# Side-chain replacements in a nanobody against a YybH family protein

The target was a YybH family protein from Micrococcales, and the sequence used may be one domain of it. The site consisted of a helical surface and the neighbouring strands.

Target sequence: MASRQRRREIKEHTPAARALADLIGATNTHDFDMVSPLLAPDVVYHFTDETVRGRAAAREYFERTWHTVRDEEYGIEDVEWLVSSEATAVASYRFVWRGIIDGLPRSGSGRATNVFVRAAENRWLLAHEHLSPEPGAT

Starting nanobody (VHH, 118 residues): EVQLVESGGGLVQPGGSLRLSCAASDYTSSISLTGWYRQAPGKGREFVAAILSSGMTMYADSVKGRFTISRDNSKNTVYLQMNSLRAEDTAVYYCAAFGATVEGLAYWGQGTQVTVSS

Numbering runs sequentially along each chain, without an antibody scheme. Every structure, and every gain, loss or neutral effect below, was a computational estimate rather than a measurement.

At the start, the binder's CDR1 and CDR2 loops lay against the target's helices, while CDR3 reached from the helices to the strands. Each candidate was made from the best design so far, called the baseline, and compared with it.

## Leucine 52 to glycine and alanine 100 to serine

The binder's Leu52, in CDR2, rested on target Asp22 and Leu38. Ala100, in CDR3, touched target Ala21 and Ile24 and made a backbone-to-backbone hydrogen bond with Ile76. Together, the replacements were predicted to destabilize the complex greatly and were dropped.

Ser100 kept alanine's contacts, but Gly52 only grazed Asp22, and binder Met56 moved against Leu38. Losing leucine's nonpolar bulk was the likelier cause, although neither change was tested alone.

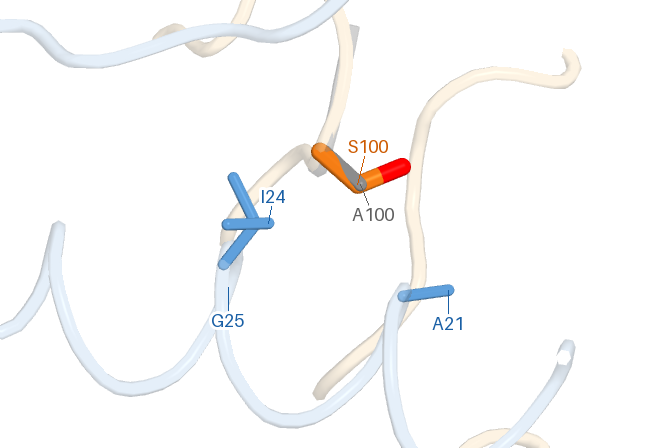
Alanine 100 to serine beside target Ala21, Ile24 and Gly25, with the old side chain gray, the new one orange and target residues blue. These views use one predicted model apiece and draw its polar contacts as dashes; only those that persist from model to model count as bonds in the text.

## Serine 32 to aspartate and phenylalanine 98 to tryptophan

Ser32, in CDR1, touched target Ala21 and hydrogen-bonded to its backbone. Phe98, in CDR3, lay across target Gly25, Asn28 and Thr29. The modelled interaction became much weaker, so the baseline stood.

Asp32 lost the hydrogen bond. Trp98 kept the same neighbours, but binder residues 99 and 100 lost their backbone bonds to target Asn28 and Ile76. The larger ring may have displaced CDR3, and aspartate may have been unwelcome near the target's acidic Asp22.

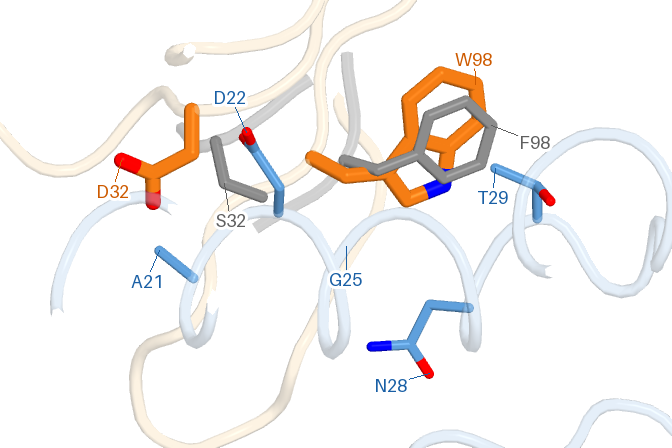
Serine 32 to aspartate and phenylalanine 98 to tryptophan, with target Ala21, Asp22, Gly25, Asn28 and Thr29.

## Methionine 56 to leucine

Met56, in CDR2, leaned on target Pro37. Its replacement left the predicted stability about the same and was not kept. Leu56 touched target Arg123 instead, suggesting that the Pro37 contact could be traded at little cost.

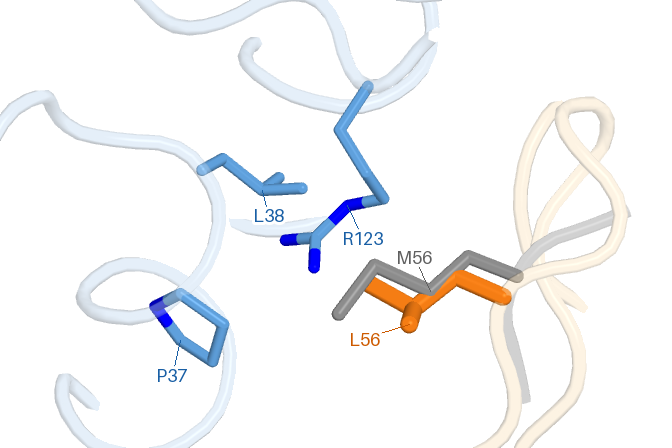
Methionine 56 to leucine near target Pro37, Leu38 and Arg123.

## Serine 53 to tryptophan

Ser53, in CDR2, hydrogen-bonded to target Asp22 through both its backbone and its hydroxyl. With tryptophan, the modelled interaction hardly changed, and serine stayed.

Trp53 preserved the backbone bond and lay against target Arg18. That new contact may have offset the loss of the hydroxyl.

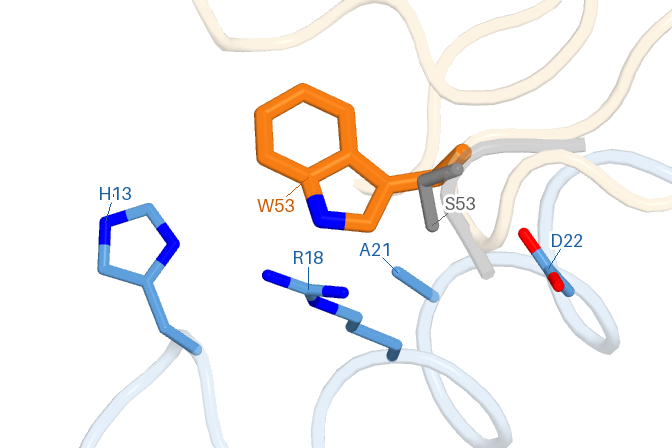
Serine 53 to tryptophan with target His13, Arg18, Ala21 and Asp22.

## Glycine 104 to histidine

Gly104, in CDR3, only brushed target Asn28. Histidine was predicted to have essentially no effect on stability and was not adopted.

His104 found no lasting partner on the target. Binder Gly99 lost its backbone bond to Asn28, which suggested that this bond was dispensable.

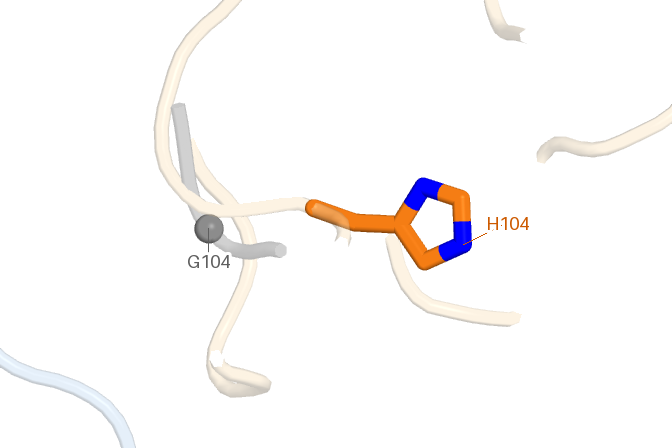
Glycine 104 to histidine, with no target residue near enough to be drawn.

## Serine 53 to asparagine and phenylalanine 98 to asparagine

Ser53 bonded to target Asp22, while Phe98 covered Gly25, Asn28 and Thr29. This candidate was predicted to destabilize the complex severely and was discarded.

It could not be placed reliably on the target, so no new contacts could be read. Since position 53 had tolerated tryptophan, suspicion fell on exchanging the ring at 98 for a small polar amide, though this remained an inference.

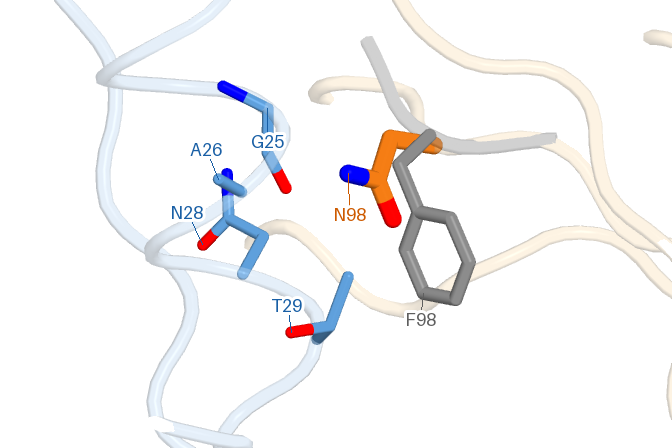
Phenylalanine 98 to asparagine, laid onto the earlier design's pose, with target Gly25, Ala26, Asn28 and Thr29.

## Leucine 33 to isoleucine and alanine 100 to valine

Leu33, in CDR1, touched target Ala26 and Met34, and Ala100 sat against Ala21 and Ile24. The modelled interaction grew stronger, and this candidate became the baseline.

Ile33 additionally reached Gly25, while Val100 kept alanine's partners and the backbone bond to Ile76. Binder Leu105 gained target Tyr74, and Gly99 lost its bond to Asn28. Both new side chains branch close to the backbone and may have fitted the helical surface more snugly, but their contributions could not be separated.

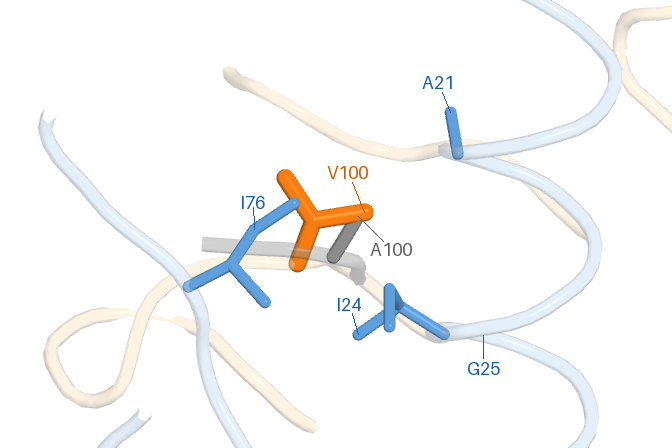
Alanine 100 to valine with target Ala21, Ile24, Gly25 and Ile76.

## Methionine 58 to alanine

Met58, in CDR2, spanned target Met34 and Pro37. Shortening it was predicted to destabilize the complex substantially, so methionine stayed.

Ala58 reached only Met34. Binder Leu52 picked up Met34 as well, while Phe98 lost Gly25. A methyl group probably could not fill the space methionine had occupied over this nonpolar patch.

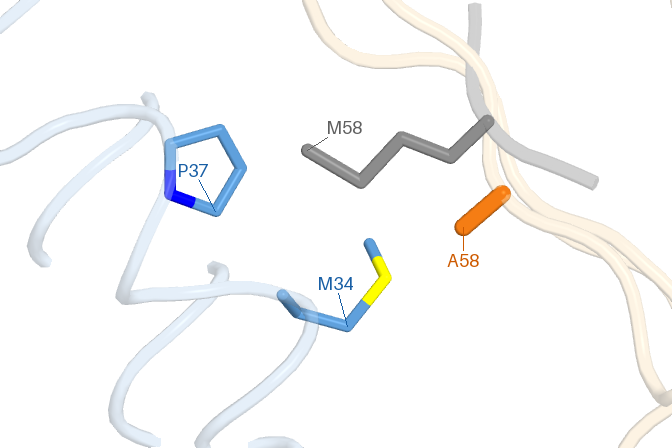
Methionine 58 to alanine beside target Met34 and Pro37.

## Phenylalanine 98 to serine

The ring of Phe98 covered target Gly25, Asn28 and Thr29. With serine as the sole replacement, the modelled interaction weakened sharply, and the baseline was retained.

Ser98 made only a glancing contact with Gly25. Binder Met58 lost Pro37, and binder Glu103 came near the like-charged target Glu77. Because glycine has no side chain, Gly25 leaves an open stretch of helix that a flat ring can cover, and serine was probably too small to do so.

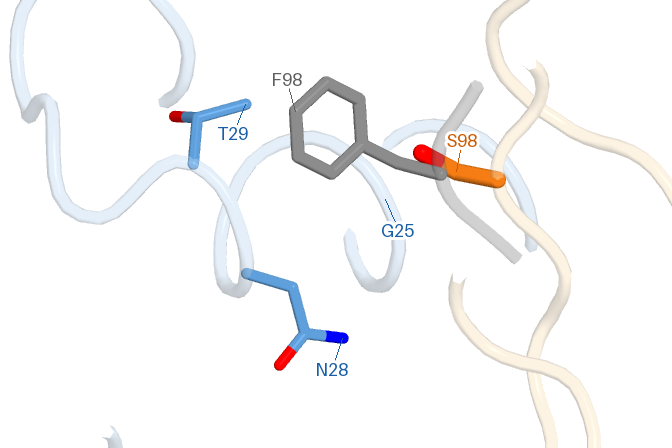
Phenylalanine 98 to serine with target Gly25, Asn28 and Thr29.

## Leucine 52 to asparagine and methionine 56 to valine

Leu52 contacted target Asp22 and Leu38, and Met56 contacted Pro37. A large destabilization was predicted for the pair, which was set aside.

Asn52 gained a hydrogen bond to Asp22 but lost Leu38, and Val56 held no consistent contact. Binder Ser53 also lost a bond it had been making to the backbone of target Arg18. The new hydrogen bond apparently did not repay these losses.

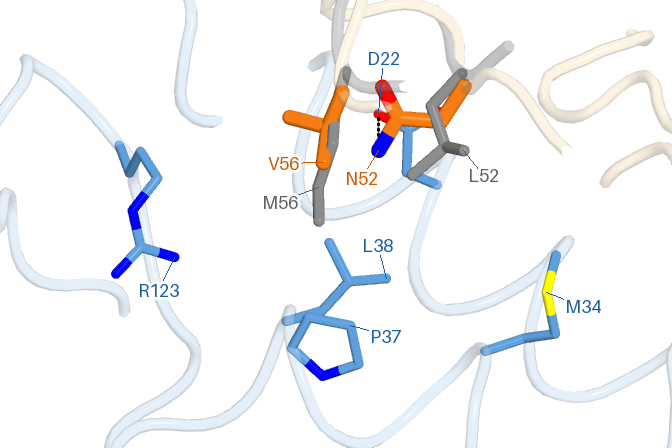
Leucine 52 to asparagine and methionine 56 to valine, with target Asp22, Met34, Pro37, Leu38 and Arg123.

## Phenylalanine 98 to serine and leucine 105 to phenylalanine

Phe98 lay on the target helix at Gly25, Asn28 and Thr29, while Leu105, in CDR3, touched strand residues Glu73 and Tyr74. The modelled interaction was far weaker, and neither replacement was kept.

Ser98 skimmed Gly25 and Asn28, and Phe105 scarcely reached Asn28. Serine alone had already caused a large predicted loss, and a ring at 105 did not make up for the one removed at 98.

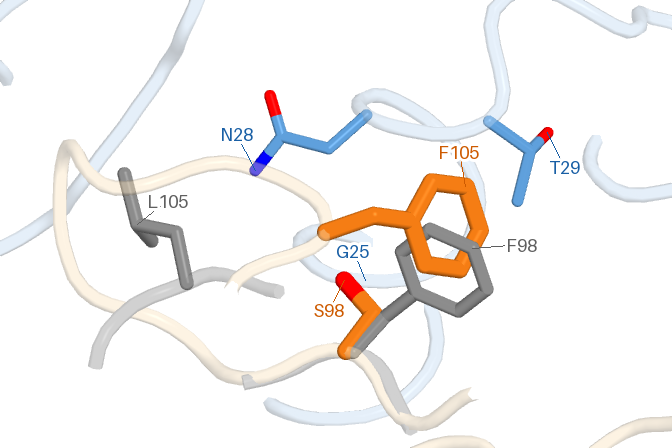
Leucine 105 to phenylalanine and phenylalanine 98 to serine, with the old binder laid onto the new pose beside target Gly25, Asn28 and Thr29.

## Isoleucine 33 to leucine and glycine 99 to alanine

Ile33 touched target Gly25, Ala26 and Met34. Gly99, in CDR3, lightly brushed Ile24, Gly25 and Asn28. These replacements were predicted to destabilize the complex, leaving the baseline in place.

Leu33 lost Gly25 and binder Leu105 lost Tyr74, reversing the contacts gained earlier. Ala99 added no new partner. This fitted a preference for isoleucine at 33, although alanine might also have strained the loop.

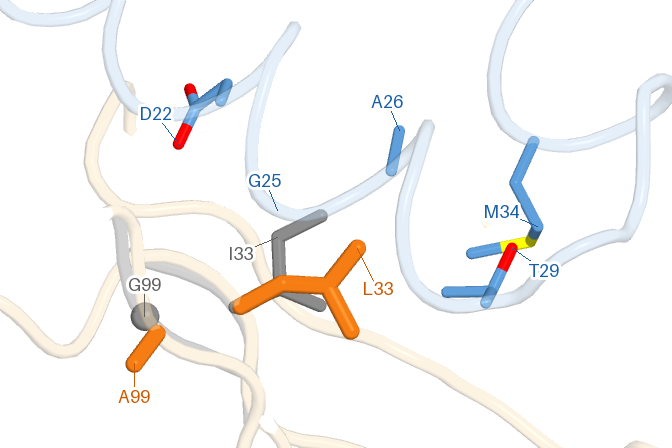
Isoleucine 33 to leucine and glycine 99 to alanine, with target Asp22, Gly25, Ala26, Thr29 and Met34.

## Leucine 52 to phenylalanine

Leu52 again started out against target Asp22 and Leu38. Phenylalanine was predicted to stabilize the complex and was carried into the baseline.

Phe52 kept both partners and added Met34. Binder Ile33 gained Asp22 and Leu105 gained Asn28, while Met58 lost Pro37. The larger ring probably filled the nonpolar space by Met34 and Leu38 more completely.

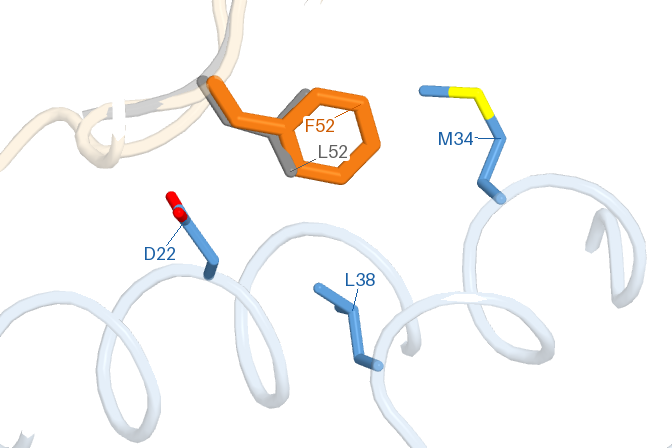
Leucine 52 to phenylalanine among target Asp22, Met34 and Leu38.

## Phenylalanine 52 to arginine

Phe52 contacted target Asp22, Met34 and Leu38. Arginine made the modelled interaction much weaker and was rejected.

No dependable binding arrangement emerged. Although arginine could in principle pair with Asp22, burying its charge beside Met34 and Leu38 was probably too costly.

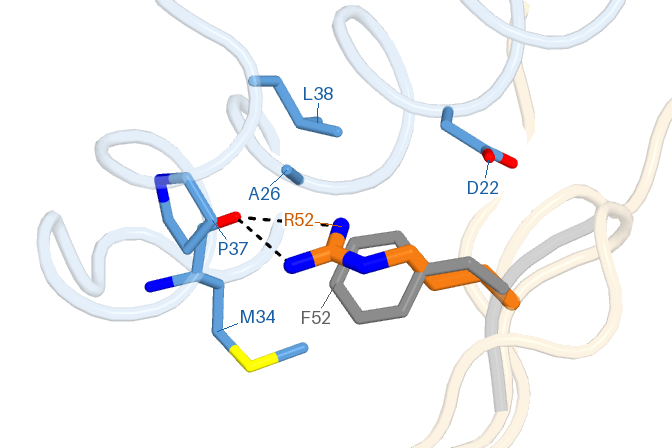
Phenylalanine 52 to arginine with target Asp22, Ala26, Met34, Pro37 and Leu38.

## Serine 32 to arginine

Ser32 sat against target Ala21, hydrogen-bonded to its backbone. The replacement was predicted to destabilize the complex markedly, so serine remained.

Arg32 formed a salt bridge with Asp22 but gave up the bond to Ala21. Binder Ile33 lost Asp22 and Gly25, and Ser53 lost its bond to Arg18. As aspartate had also lost the Ala21 bond, this position seemed to need a small hydrogen-bond donor more than a charge.

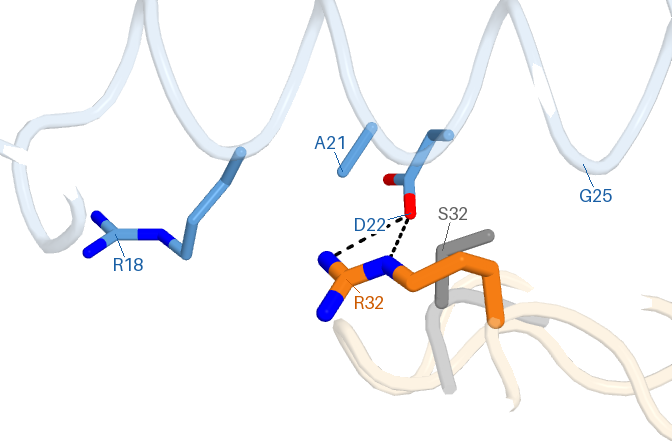
Serine 32 to arginine near target Arg18, Ala21, Asp22 and Gly25.

## Valine 100 to threonine

Val100 touched target Ala21 and Ile24, with its backbone bonded to Ile76. Predicted stability was nearly unchanged, and valine was retained.

Thr100, which has much the same shape, preserved all these contacts. A hydroxyl therefore seemed acceptable here, supporting the suspicion that glycine at 52 had caused the first candidate's loss.

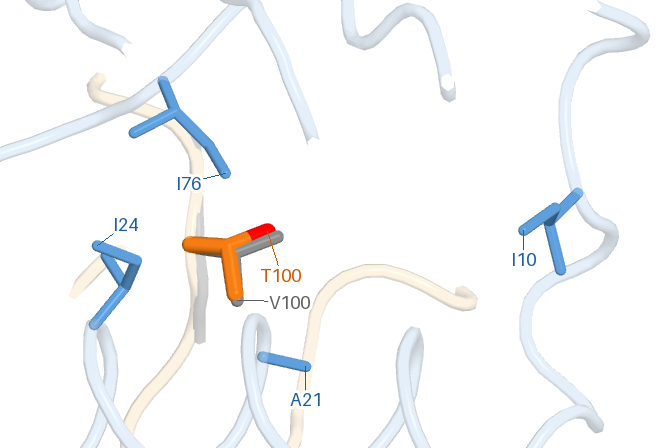
Valine 100 to threonine with target Ile10, Ala21, Ile24 and Ile76.

## Phenylalanine 52 to leucine and phenylalanine 98 to leucine

Phe52 met target Asp22, Met34 and Leu38, and Phe98 met Gly25, Asn28 and Thr29. The modelled interaction became far weaker, and both rings stayed in the baseline.

Leu52 lost Met34, and Leu98 kept only Gly25. Leucine at 52 was already the less favored option, so the share due to 98 was uncertain, but its shrunken footprint suggested that nonpolar character alone was insufficient there.

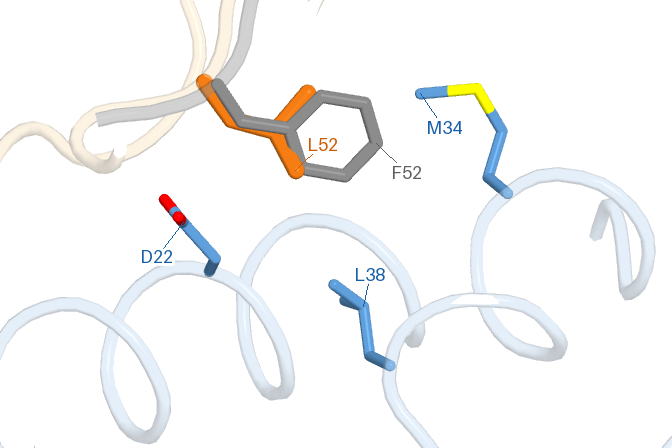
Phenylalanine 52 to leucine beside target Asp22, Met34 and Leu38.

## Leucine 105 to alanine

Leu105 touched target Asn28, Glu73 and Tyr74. Alanine was predicted to stabilize the complex, and this candidate became the baseline.

Ala105 kept Asn28 and Glu73, while binder Val102 gained Glu73 and Tyr74. Trimming the side chain may have let CDR3 settle closer to the strands.

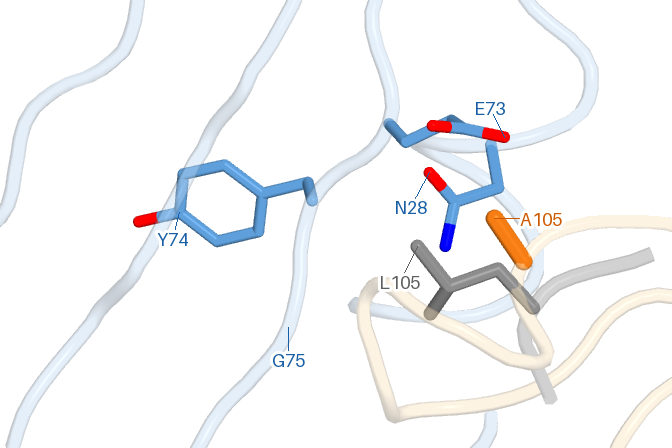
Leucine 105 to alanine with target Asn28, Glu73, Tyr74 and Gly75.

## The final design

The best design carried leucine 33 to isoleucine, leucine 52 to phenylalanine, alanine 100 to valine and leucine 105 to alanine. Its modelled interaction was much stronger than that of the starting nanobody, and its interface was predicted with confidence.

Final sequence: EVQLVESGGGLVQPGGSLRLSCAASDYTSSISITGWYRQAPGKGREFVAAIFSSGMTMYADSVKGRFTISRDNSKNTVYLQMNSLRAEDTAVYYCAAFGVTVEGAAYWGQGTQVTVSS

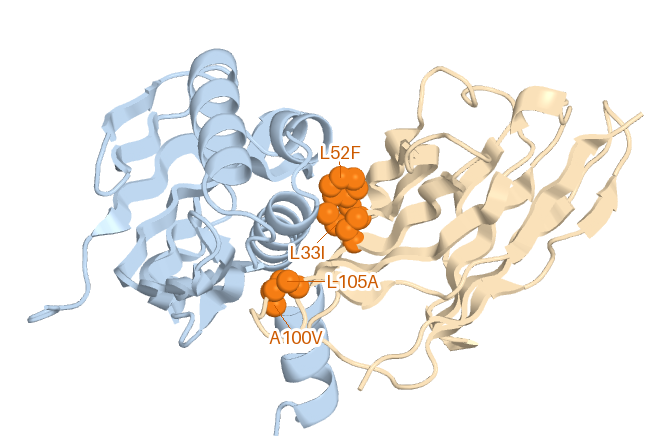
The whole final complex, with the target pale blue, the binder pale orange and the side chains that differ from the start as orange spheres.

## What this target wants from a binder

The predictions favored close, largely nonpolar coverage of the target's helices. Binder Phe98 covered Gly25, Asn28 and Thr29, and every candidate that replaced it fared much worse, though only serine was tested alone. Around target Met34 and Leu38, the models preferred an aromatic ring at binder position 52, a long nonpolar side chain at 58 and probably isoleucine at 33.

Small polar residues supplied hydrogen bonds, from binder Ser32 to the backbone of target Ala21 and from Ser53 and Ser54 to Asp22. Toward the strands, the predictions favored valine or threonine at 100, with its backbone bonded to target Ile76, and a small residue at 105, with binder Val102 lying against Glu73, Tyr74 and Val96 through Arg98. Positions 53, 56 and 104 each tolerated a replacement without gain.

The predictions argued against shrinking the side chains at 52, 58 and 98, and against placing charges at 32 or 52. A new salt bridge or hydrogen bond to target Asp22 did not compensate when the surrounding fit was lost.